Designing a minibinder against an ASCH domain-containing protein

The target is an ASCH domain-containing protein, possibly a single domain of it, and the binder is a 79-residue minibinder. Structures and binding changes alike are a model's predictions; none was measured.

Target sequence: MKSIKFRENLSKLILQGEKDTTWRLFDDKDLTEGDVLNFLVWETGEEFATAKIIDVKETTFQNLTEEDWAGHEKFVSDEEMYKRYTEYYKREVTPDTKVKIIKFELV

Starting design: SIKELKREFYNHPYANTLIRKANVRGARVYKELGKEFTEEIAEEIVRKVVKEVGKKMPDFDPNDLAEIVMAEVMEPPKQ

Folding the sequences together gives this model.
């Protein structure tokens, strides 16, 4: 079973039903519709949920739609968003960078 | 290929145990060391867990297990 990690604050949003979407850049796990995932808390390594991927869409940051944002936490600004993803992946992130939009349902 | 190796790994009944043990131990040590947590320390943790759990995964090369698990432990949190 594939695993992905979230910071503790995001794990709480997921458990409360407020977050049902995650965005992935440079997906090296080949996250695919129908996959069942183990969700881990990054700070502790502990499992907090099991989820099924119900939809996968590829787009770019500049082409994100209101539907793509639904169920995803917001950033203070686009500049802060690009900075954060650049720090996560240690690669340049721009409006043209591809984004995998993953919608999931807890099981 | 590495894709095929990962597919076989994630289908193994002990794969999640291996990943979980490595992440829990890695997070514990990271919490204590902070900035002093290095890739070398992470690899030491990973290889110990691979030695323990890899006994249940005899068809996998321990070096391949360590490489896969290192990628899991070093993966940053996502949004």
């Amino acid at each position: 079973m594939k695993s992905i990690k979230f910071r503790e604050n995001l794990s709480k949003l997921i458990l409360q039903g407020e977050k049902d979407t995650t965005w992935r850049l440079f997906d090296d796990k080949d996250l695919t519709e129908g996959d069942v995932l183990n969700f881990l808390v990054w700070e502790t390594g502990e499992e907090f949920a099991t989820a099924k991927i119900i939809d996968v869409k590829e787009t770019t940051f500049q082409n994100l739609t209101e539907e793509d944002w639904a169920g995803h936490e917001k950033f203070v600004s686009d500049e802060e968003m690009y900075k954060r993803y650049t720090e996560y992946y240690k690669r340049e992130v721009t409006p043209d960078t591809k984004v995998k939009i993953i919608k999931f349902e807890l099981v | 290929s590495i894709k095929e190796l990962k597919r076989e790994f994630y289908n193994h009944p002990y794969a999640n145990t291996l990943i979980r043990k490595a992440n829990v131990r890695g997070a514990r040590v990271y919490k204590e060391l902070g900035k002093e947590f290095t890739e070398e320390i992470a690899e030491e943790i990973v290889r110990k867990v691979v030695k323990e759990v890899g006994k249940k995964m005899p068809d996998f090369d321990p070096n391949d297990l360590a490489e896969i698990v290192m990628a899991e432990v070093m993966e940053p949190p996502k949004q």

In the starting model, the binder met the target through two main surfaces. Along helix 2, Asn23 hydrogen-bonded to the target's Lys5, while Arg20, Val24, Ala27 and Tyr30 lay against target residues Glu47, Gly45, Thr44 and Trp42. At the other end of the chain, helix 4 and the tail after it ran beside target strand residues Lys5 and Phe6. There Glu72 and Glu75 formed salt bridges with the target's Lys29, and the final residue, Gln79, reached a pocket lined by Leu10, Phe75 and Tyr88. Helix 1 added a backbone contact from Tyr10 to the target's Met1. Each candidate below changed one or two residues of the best design so far, called the template.

1. The first candidate carried two mutations, Y10F in helix 1 and A27L in helix 2. The result was a large predicted loss, so the template stayed as it was. Tyr10 had paired backbone to backbone with the target's Met1, and Ala27 had rested on Thr44. The model placed neither new side chain reliably, so the contacts do not explain the loss, nor do they say which mutation caused it.

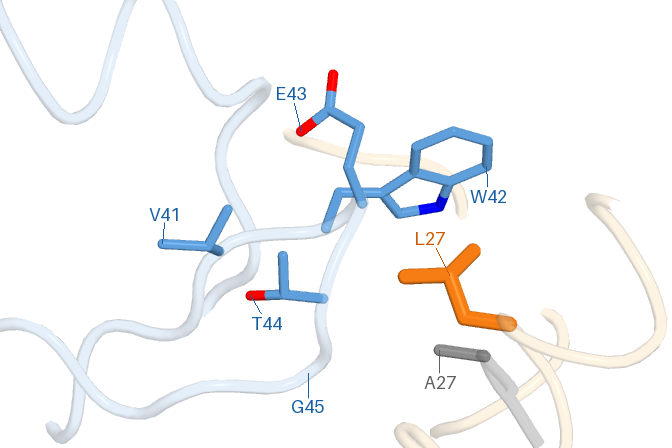
Close-up of A27L, with the old side chain in gray, the new one in orange, and target residues Val41, Trp42, Glu43, Thr44 and Gly45 in blue. Only one of the repeated predictions is pictured each time, with dashes for its possible hydrogen bonds; the text follows the consensus of the predictions, so the two can differ.

2. The next candidate had a single mutation, E72D, near the end of helix 4. Predicted affinity was essentially unchanged, and the template was kept. Asp72 preserved both of Glu72's contacts, a backbone hydrogen bond to the target's Lys5 and a salt bridge with Lys29. Keeping the negative charge probably matters more here than the side chain's length. Gln79 lost a little contact, with Lys19 and Phe75.

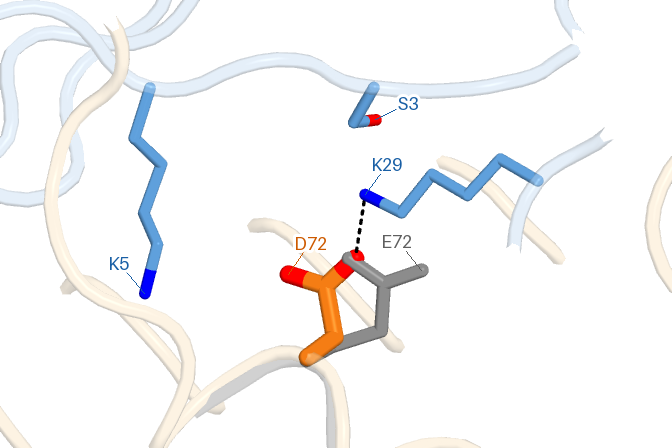
Close-up of E72D, with target residues Ser3, Lys5 and Lys29.

3. This candidate paired A27K in helix 2 with Q79Y at the chain's last position. Predicted affinity was lower, and the template did not change. Lys27 gained a hydrogen bond to the backbone of the target's Trp42, but the binder's Tyr30 lost its own contact with that tryptophan. Tyr79 still touched Phe75 and met Arg84 and Tyr85, yet gave up the hydrogen bonds Gln79 had made to Glu73 and Tyr88. Losing that polar match may have contributed, though the two mutations cannot be separated.

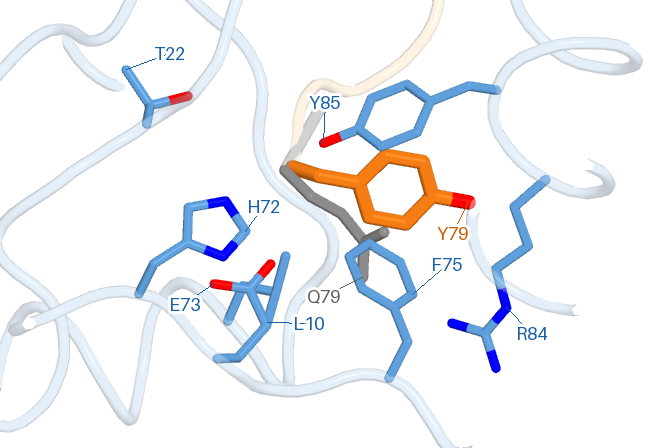
Close-up of Q79Y, with target residues Leu10, Thr22, His72, Glu73, Phe75, Arg84 and Tyr85.

4. Two helix 2 mutations came together here, K21F and A27S. The model returned a large predicted loss, and the template carried on unaltered. Lys21 had made no lasting contact with the target, whereas Ala27 sat on Thr44. Neither replacement was placed with confidence. Serine is nearly as small as alanine, so bulk at position 27 cannot account for this result, and the contacts offer no other explanation.

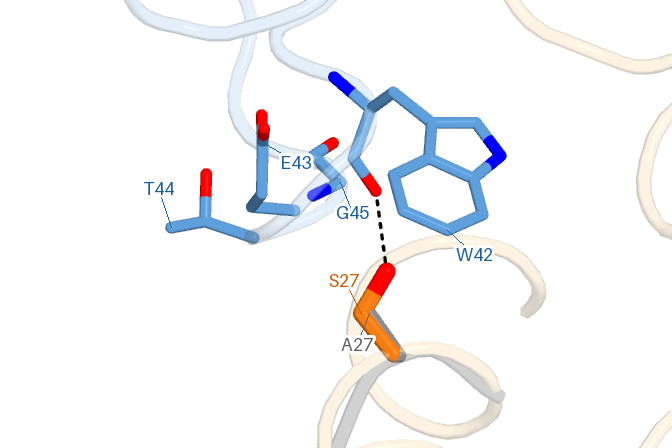
Close-up of A27S, with target residues Trp42, Glu43, Thr44 and Gly45.

5. The fifth candidate combined R20I in helix 2 with E72D in helix 4. Predicted affinity was higher, and both mutations entered the template. Arg20 had lain against the target's Glu47; Ile20 instead covered Leu40, a strand residue. Asp72 again kept its contacts with Lys5 and Lys29. Since E72D alone had changed almost nothing, the gain probably came mostly from R20I, where one greasy side chain now meets another. Nearby, Asn16 gained a hydrogen bond to the target's Asn38, and Val24 reached Glu46.

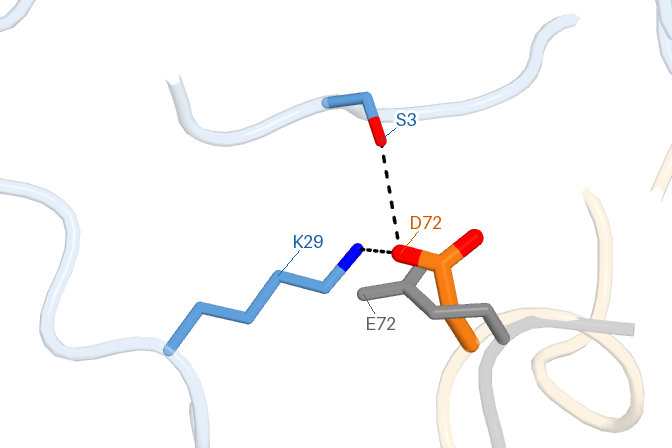
Close-up of E72D, with target residues Ser3 and Lys29.

6. Next came V24T in helix 2 together with Q79E at the chain's end. The model saw no real difference in affinity, and the template was retained. Thr24 made only slight contact with Thr44, Gly45 and Glu46, where Val24 had sat more firmly on the last two. Glu79 kept its hydrogen bond to the target's Tyr88 and gained a salt bridge with Arg84, but its charge also lay near that of Glu73. Those opposing charge effects may roughly cancel.

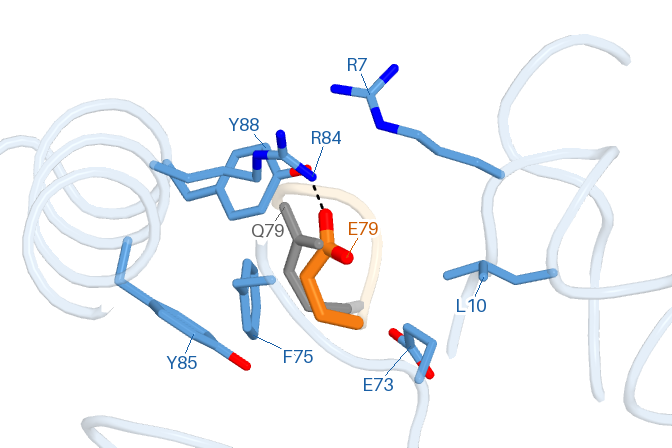
Close-up of Q79E, with target residues Arg7, Leu10, Glu73, Phe75, Arg84, Tyr85 and Tyr88.

7. This candidate brought Y30L in helix 2 and K78I in the tail. It gave a predicted gain, and the template took on both. Leu30 still touched the target's Trp42, as Tyr30 had. Lys78 had packed among Ile4, Phe6 and Arg24 with its positive charge close to that of Arg24. Ile78 kept those neighbors, added Thr22 and Trp23, and retained the backbone pairing with Lys5. Removing the clash of like charges is a plausible source of the gain, although this pair alone does not prove it.

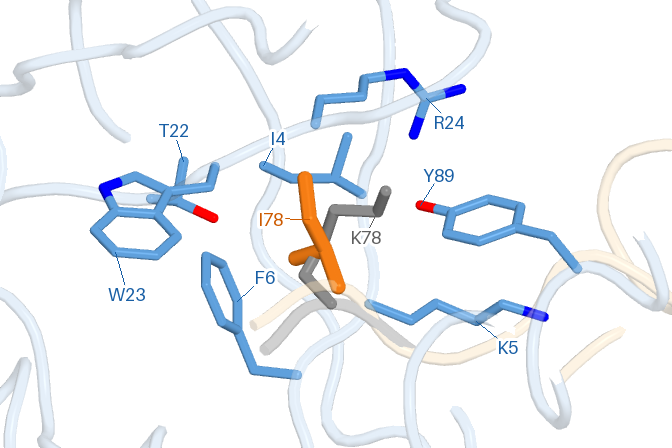
Close-up of K78I, with target residues Ile4, Lys5, Phe6, Thr22, Trp23, Arg24 and Tyr89.

8. A single mutation followed, L30Y, which restored the original tyrosine in helix 2. The outcome was a large predicted gain, and Tyr30 returned to the template beside Ile20, Asp72 and Ile78. Both side chains touched the target's Trp42, but tyrosine offers an aromatic ring to another aromatic residue, which may suit the site better. In the tail, Pro77 regained Phe6, and Ile78 shifted its backbone hydrogen bond from Lys5 to Arg24 and met Tyr88. The template now differed from its form after trial 5 only by K78I, which isolates that mutation as favorable in the model.

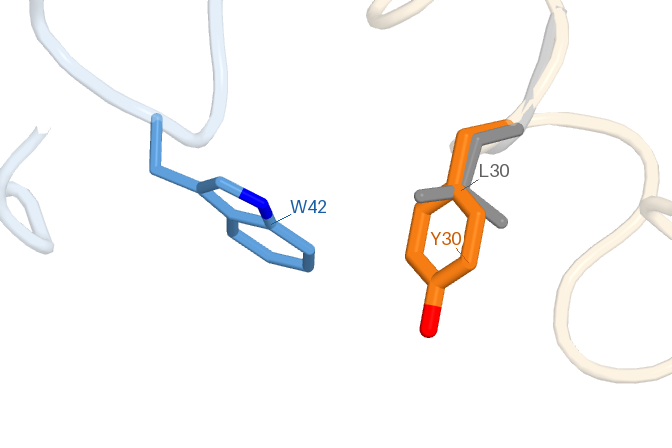
Close-up of L30Y, with target residue Trp42.

9. The only mutation here was E75Y, in the tail just after helix 4. A large predicted loss followed, leaving the template alone. Glu75 had joined its backbone to the target's Lys5 and its side chain to Lys29 through a salt bridge. Tyr75 made little more than a glancing contact with Lys5. Tyrosine has no negative charge to offer the lysine, which likely explains much of the loss. Gln79 also lost hydrogen bonds to Lys19 and Glu73.

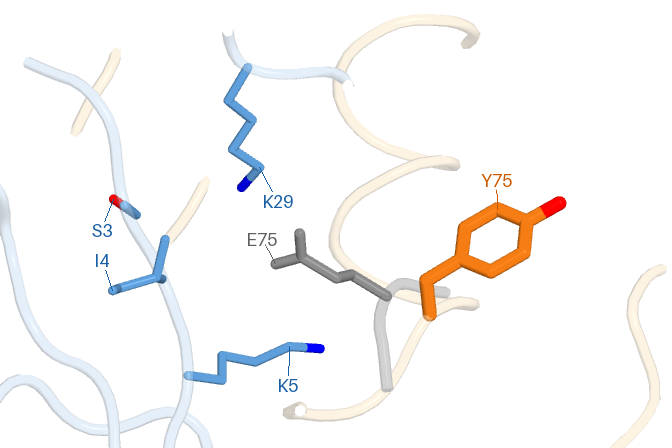
Close-up of E75Y, with target residues Ser3, Ile4, Lys5 and Lys29.

10. I19N in helix 2 was tried alongside I78H in the tail. Predicted affinity was much lower, and the template held. Asn19 gained a hydrogen bond to the target's Ser3, where Ile19 had only grazed Ser3 and Leu40. His78 formed hydrogen bonds to Thr22 and Arg24 and packed on Ile4 and Phe6, but left Tyr88 and Tyr89. Extra polar contacts did not rescue the pair; the cost of burying polar groups may outweigh them.

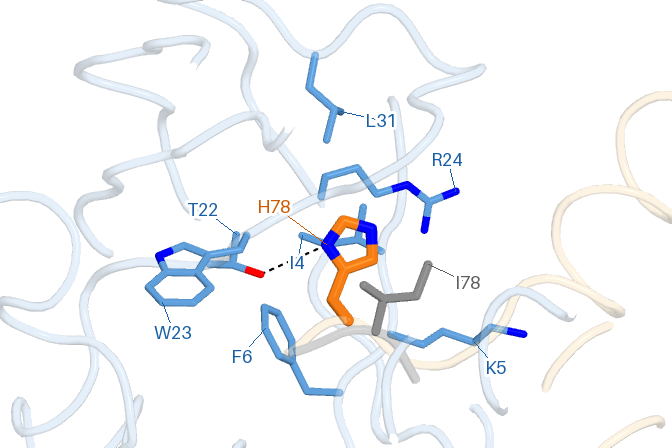
Close-up of I78H, with target residues Ile4, Lys5, Phe6, Thr22, Trp23, Arg24 and Leu31.

11. The candidate after that joined N16L in helix 2 to P76W in the tail. It suffered a large predicted loss, and the template was unchanged. Asn16 had hydrogen-bonded to the target's Asn38; Leu16 merely rested against it, a poor match for a polar partner. Trp76 kept Tyr88 and added Trp42, yet Pro77 next door lost its backbone hydrogen bond to Tyr88. Which mutation did more harm is unresolved.

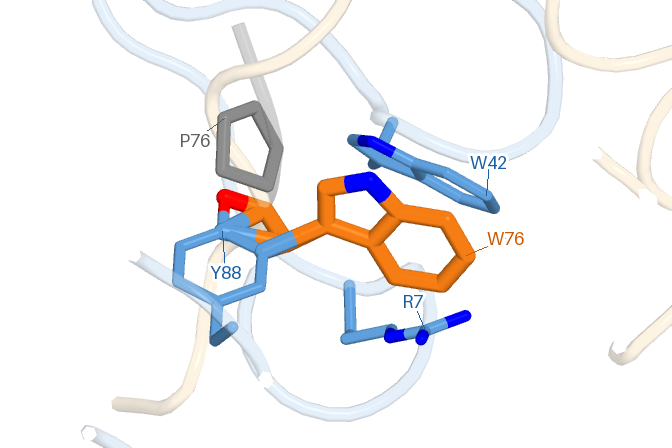
Close-up of P76W, with target residues Arg7, Trp42 and Tyr88.

12. Neighboring residues in helix 2 changed together in this candidate, N23H and V24L. The model predicted a large loss, and neither was carried forward. Asn23 had hydrogen-bonded to the target's Lys5 and packed on Leu40 and Gly45, while Val24 covered Gly45 and Glu46. With neither new side chain confidently placed, the model does not show what replaced those contacts, and the cause remains open.

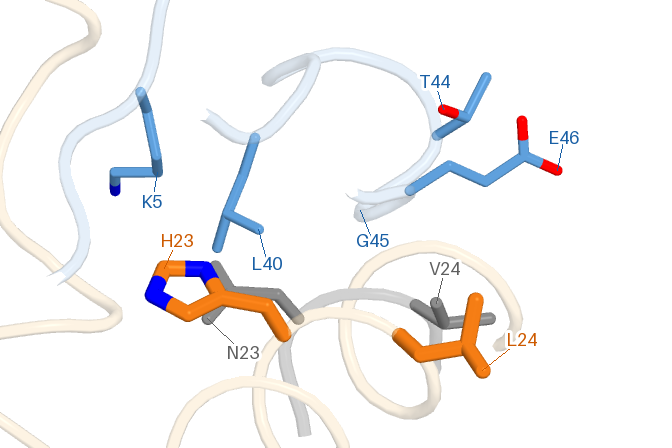
Close-up of N23H and V24L, with target residues Lys5, Leu40, Thr44, Gly45 and Glu46.

13. V24M in helix 2 was combined with I78Y in the tail. Predicted affinity was lower, so the template remained in place. Met24 kept Gly45 but lost Glu46. Tyr78 packed on Ile4, Phe6, Arg24 and Leu31 and hydrogen-bonded to Arg24, while giving up Tyr88 and Tyr89. Around it, Pro77 lost its link to Tyr88, and Gln79 lost hydrogen bonds to Lys19 and Glu73. The larger side chain may have disturbed the tail, though V24M could also have contributed.

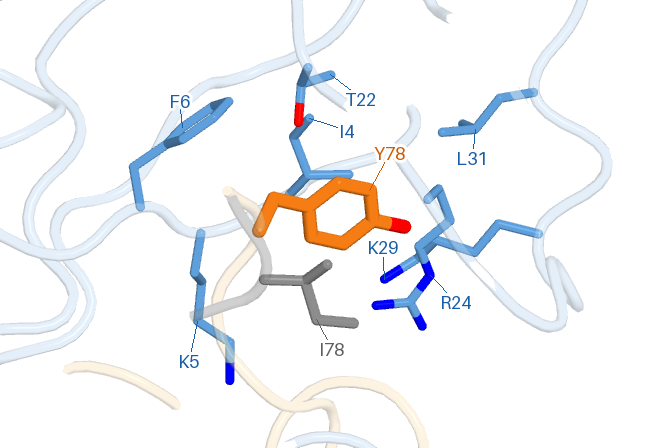
Close-up of I78Y, with target residues Ile4, Lys5, Phe6, Thr22, Arg24, Lys29 and Leu31.

14. Here Y10F in helix 1 accompanied E75L in the tail. The pair brought a large predicted loss, and the template was preserved. Tyr10 had packed on the target's Met1 and Lys2, and Glu75 had bridged to Lys29. Neither replacement settled into a reliable position. Leucine cannot form a salt bridge, which probably hurt, but the contribution of Y10F is unclear.

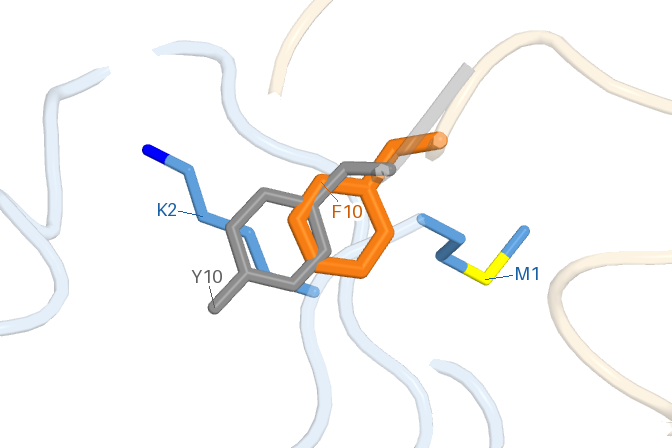
Close-up of Y10F, with target residues Met1 and Lys2.

15. N23Y in helix 2 and E75D in the tail made up this candidate. Predicted affinity fell by a large margin, and the template stood. Asp75 kept the salt bridge with the target's Lys29 and added one with Arg24. Tyr23 packed on Lys5, Trp42 and Gly45 and hydrogen-bonded to Trp42, but the binder's Tyr30 lost its contact with that residue, and Asn16 lost Asn38. A bulky ring at position 23 may have crowded its neighbors.

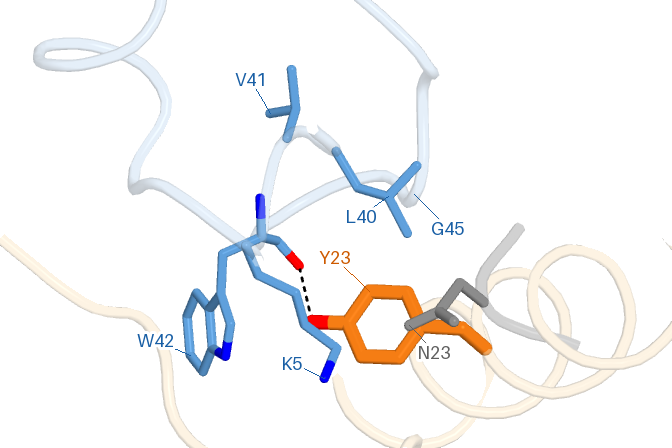
Close-up of N23Y, with target residues Lys5, Leu40, Val41, Trp42 and Gly45.

16. This time V24Q in helix 2 was joined by Q79L at the chain's end. The result was a large predicted loss, with no change to the template. Gln24 held Gly45 but not Glu46. Leu79 still packed on Phe75, Arg84 and Tyr88 but lost every hydrogen bond Gln79 had made, including those to Glu73, Arg84 and Tyr88. Leucine's nonpolar side chain cannot replace them, a likely part of the loss.

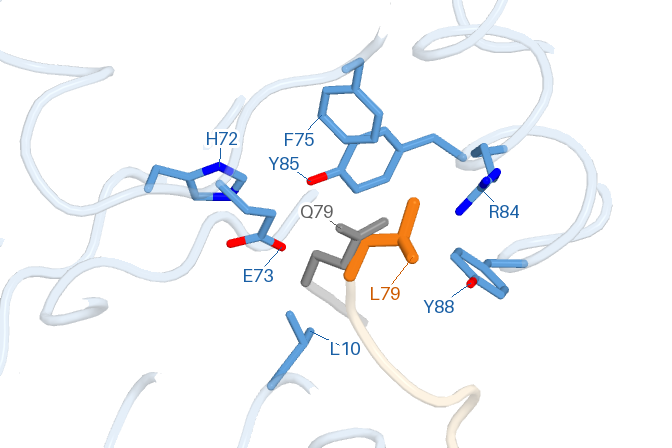
Close-up of Q79L, with target residues Leu10, His72, Glu73, Phe75, Arg84, Tyr85 and Tyr88.

17. The last candidate had one mutation, P77I, in the tail. Predicted affinity was much lower, and the template was left intact. Ile77 still touched the target's Arg7 and Trp42 but lost Phe6 and the backbone hydrogen bond to Tyr88. Backbone hydrogen bonds from Glu75, Ile78 and Gln79 disappeared too. Both side chains are nonpolar, so the difference may lie in proline's rigidity, which could help hold the tail in place.

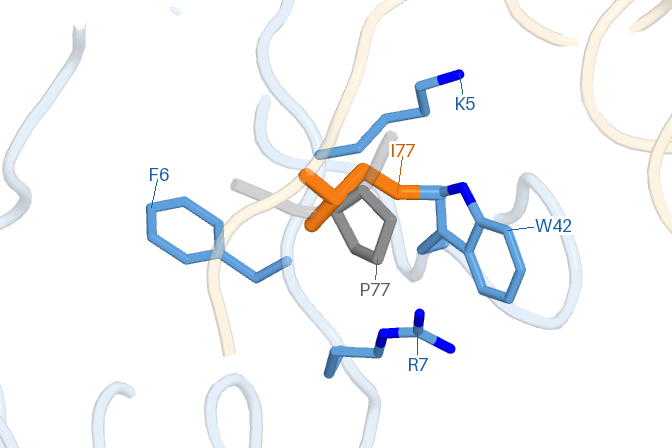
Close-up of P77I, with target residues Lys5, Phe6, Arg7 and Trp42.

The best design overall was the candidate from trial 8. It differs from the starting design by R20I, E72D and K78I, and the model gives it a large predicted gain over that start.

Final design: SIKELKREFYNHPYANTLIIKANVRGARVYKELGKEFTEEIAEEIVRKVVKEVGKKMPDFDPNDLAEIVMADVMEPPIQ

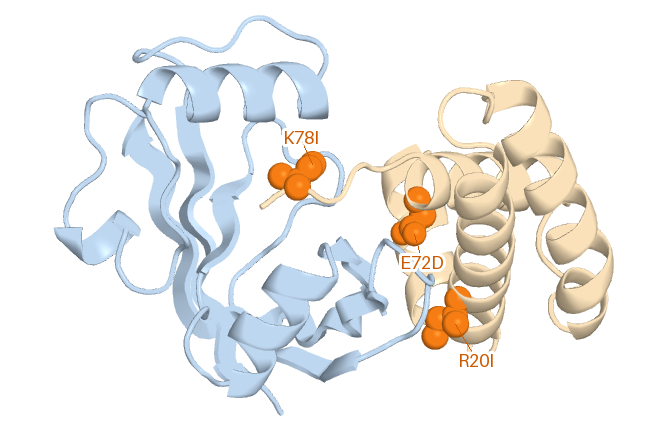
The whole final complex, with the target in pale blue, the binder in pale orange, and the side chains that differ from the start as orange spheres.

For this target, the predictions favor a binder that joins a close-fitting helix 2 to an ordered, mostly uncharged tail end. On helix 2, a nonpolar residue at position 20 suits the target's Leu40, and an aromatic one at position 30 suits Trp42. Asn16 and Asn23 supply hydrogen bonds to Asn38 and Lys5, and every replacement tried there came in a losing pair. Ala27 and Val24 are best left alone for now: no change at either gave a gain, but all were tested in pairs, so the evidence is indirect. The same caution applies to Tyr10.

Toward the tail, the target's Lys29 calls for negative charge. Either acid serves at position 72, while glutamate is the safer choice at 75, where tyrosine alone was costly. Pro77 should stay. Position 78, close to Arg24, favors isoleucine over lysine; histidine and tyrosine there appeared only in losing pairs. Position 79 seems to want a side chain that can hydrogen-bond around Glu73 and Tyr88. Glutamate was tolerated there in a pair, whereas the pairs containing tyrosine or leucine lost predicted affinity. The main things to avoid are positive charge beside Arg24, loss of the acid facing Lys29, and new contacts bought at the expense of Tyr30 or the tail's backbone hydrogen bonds.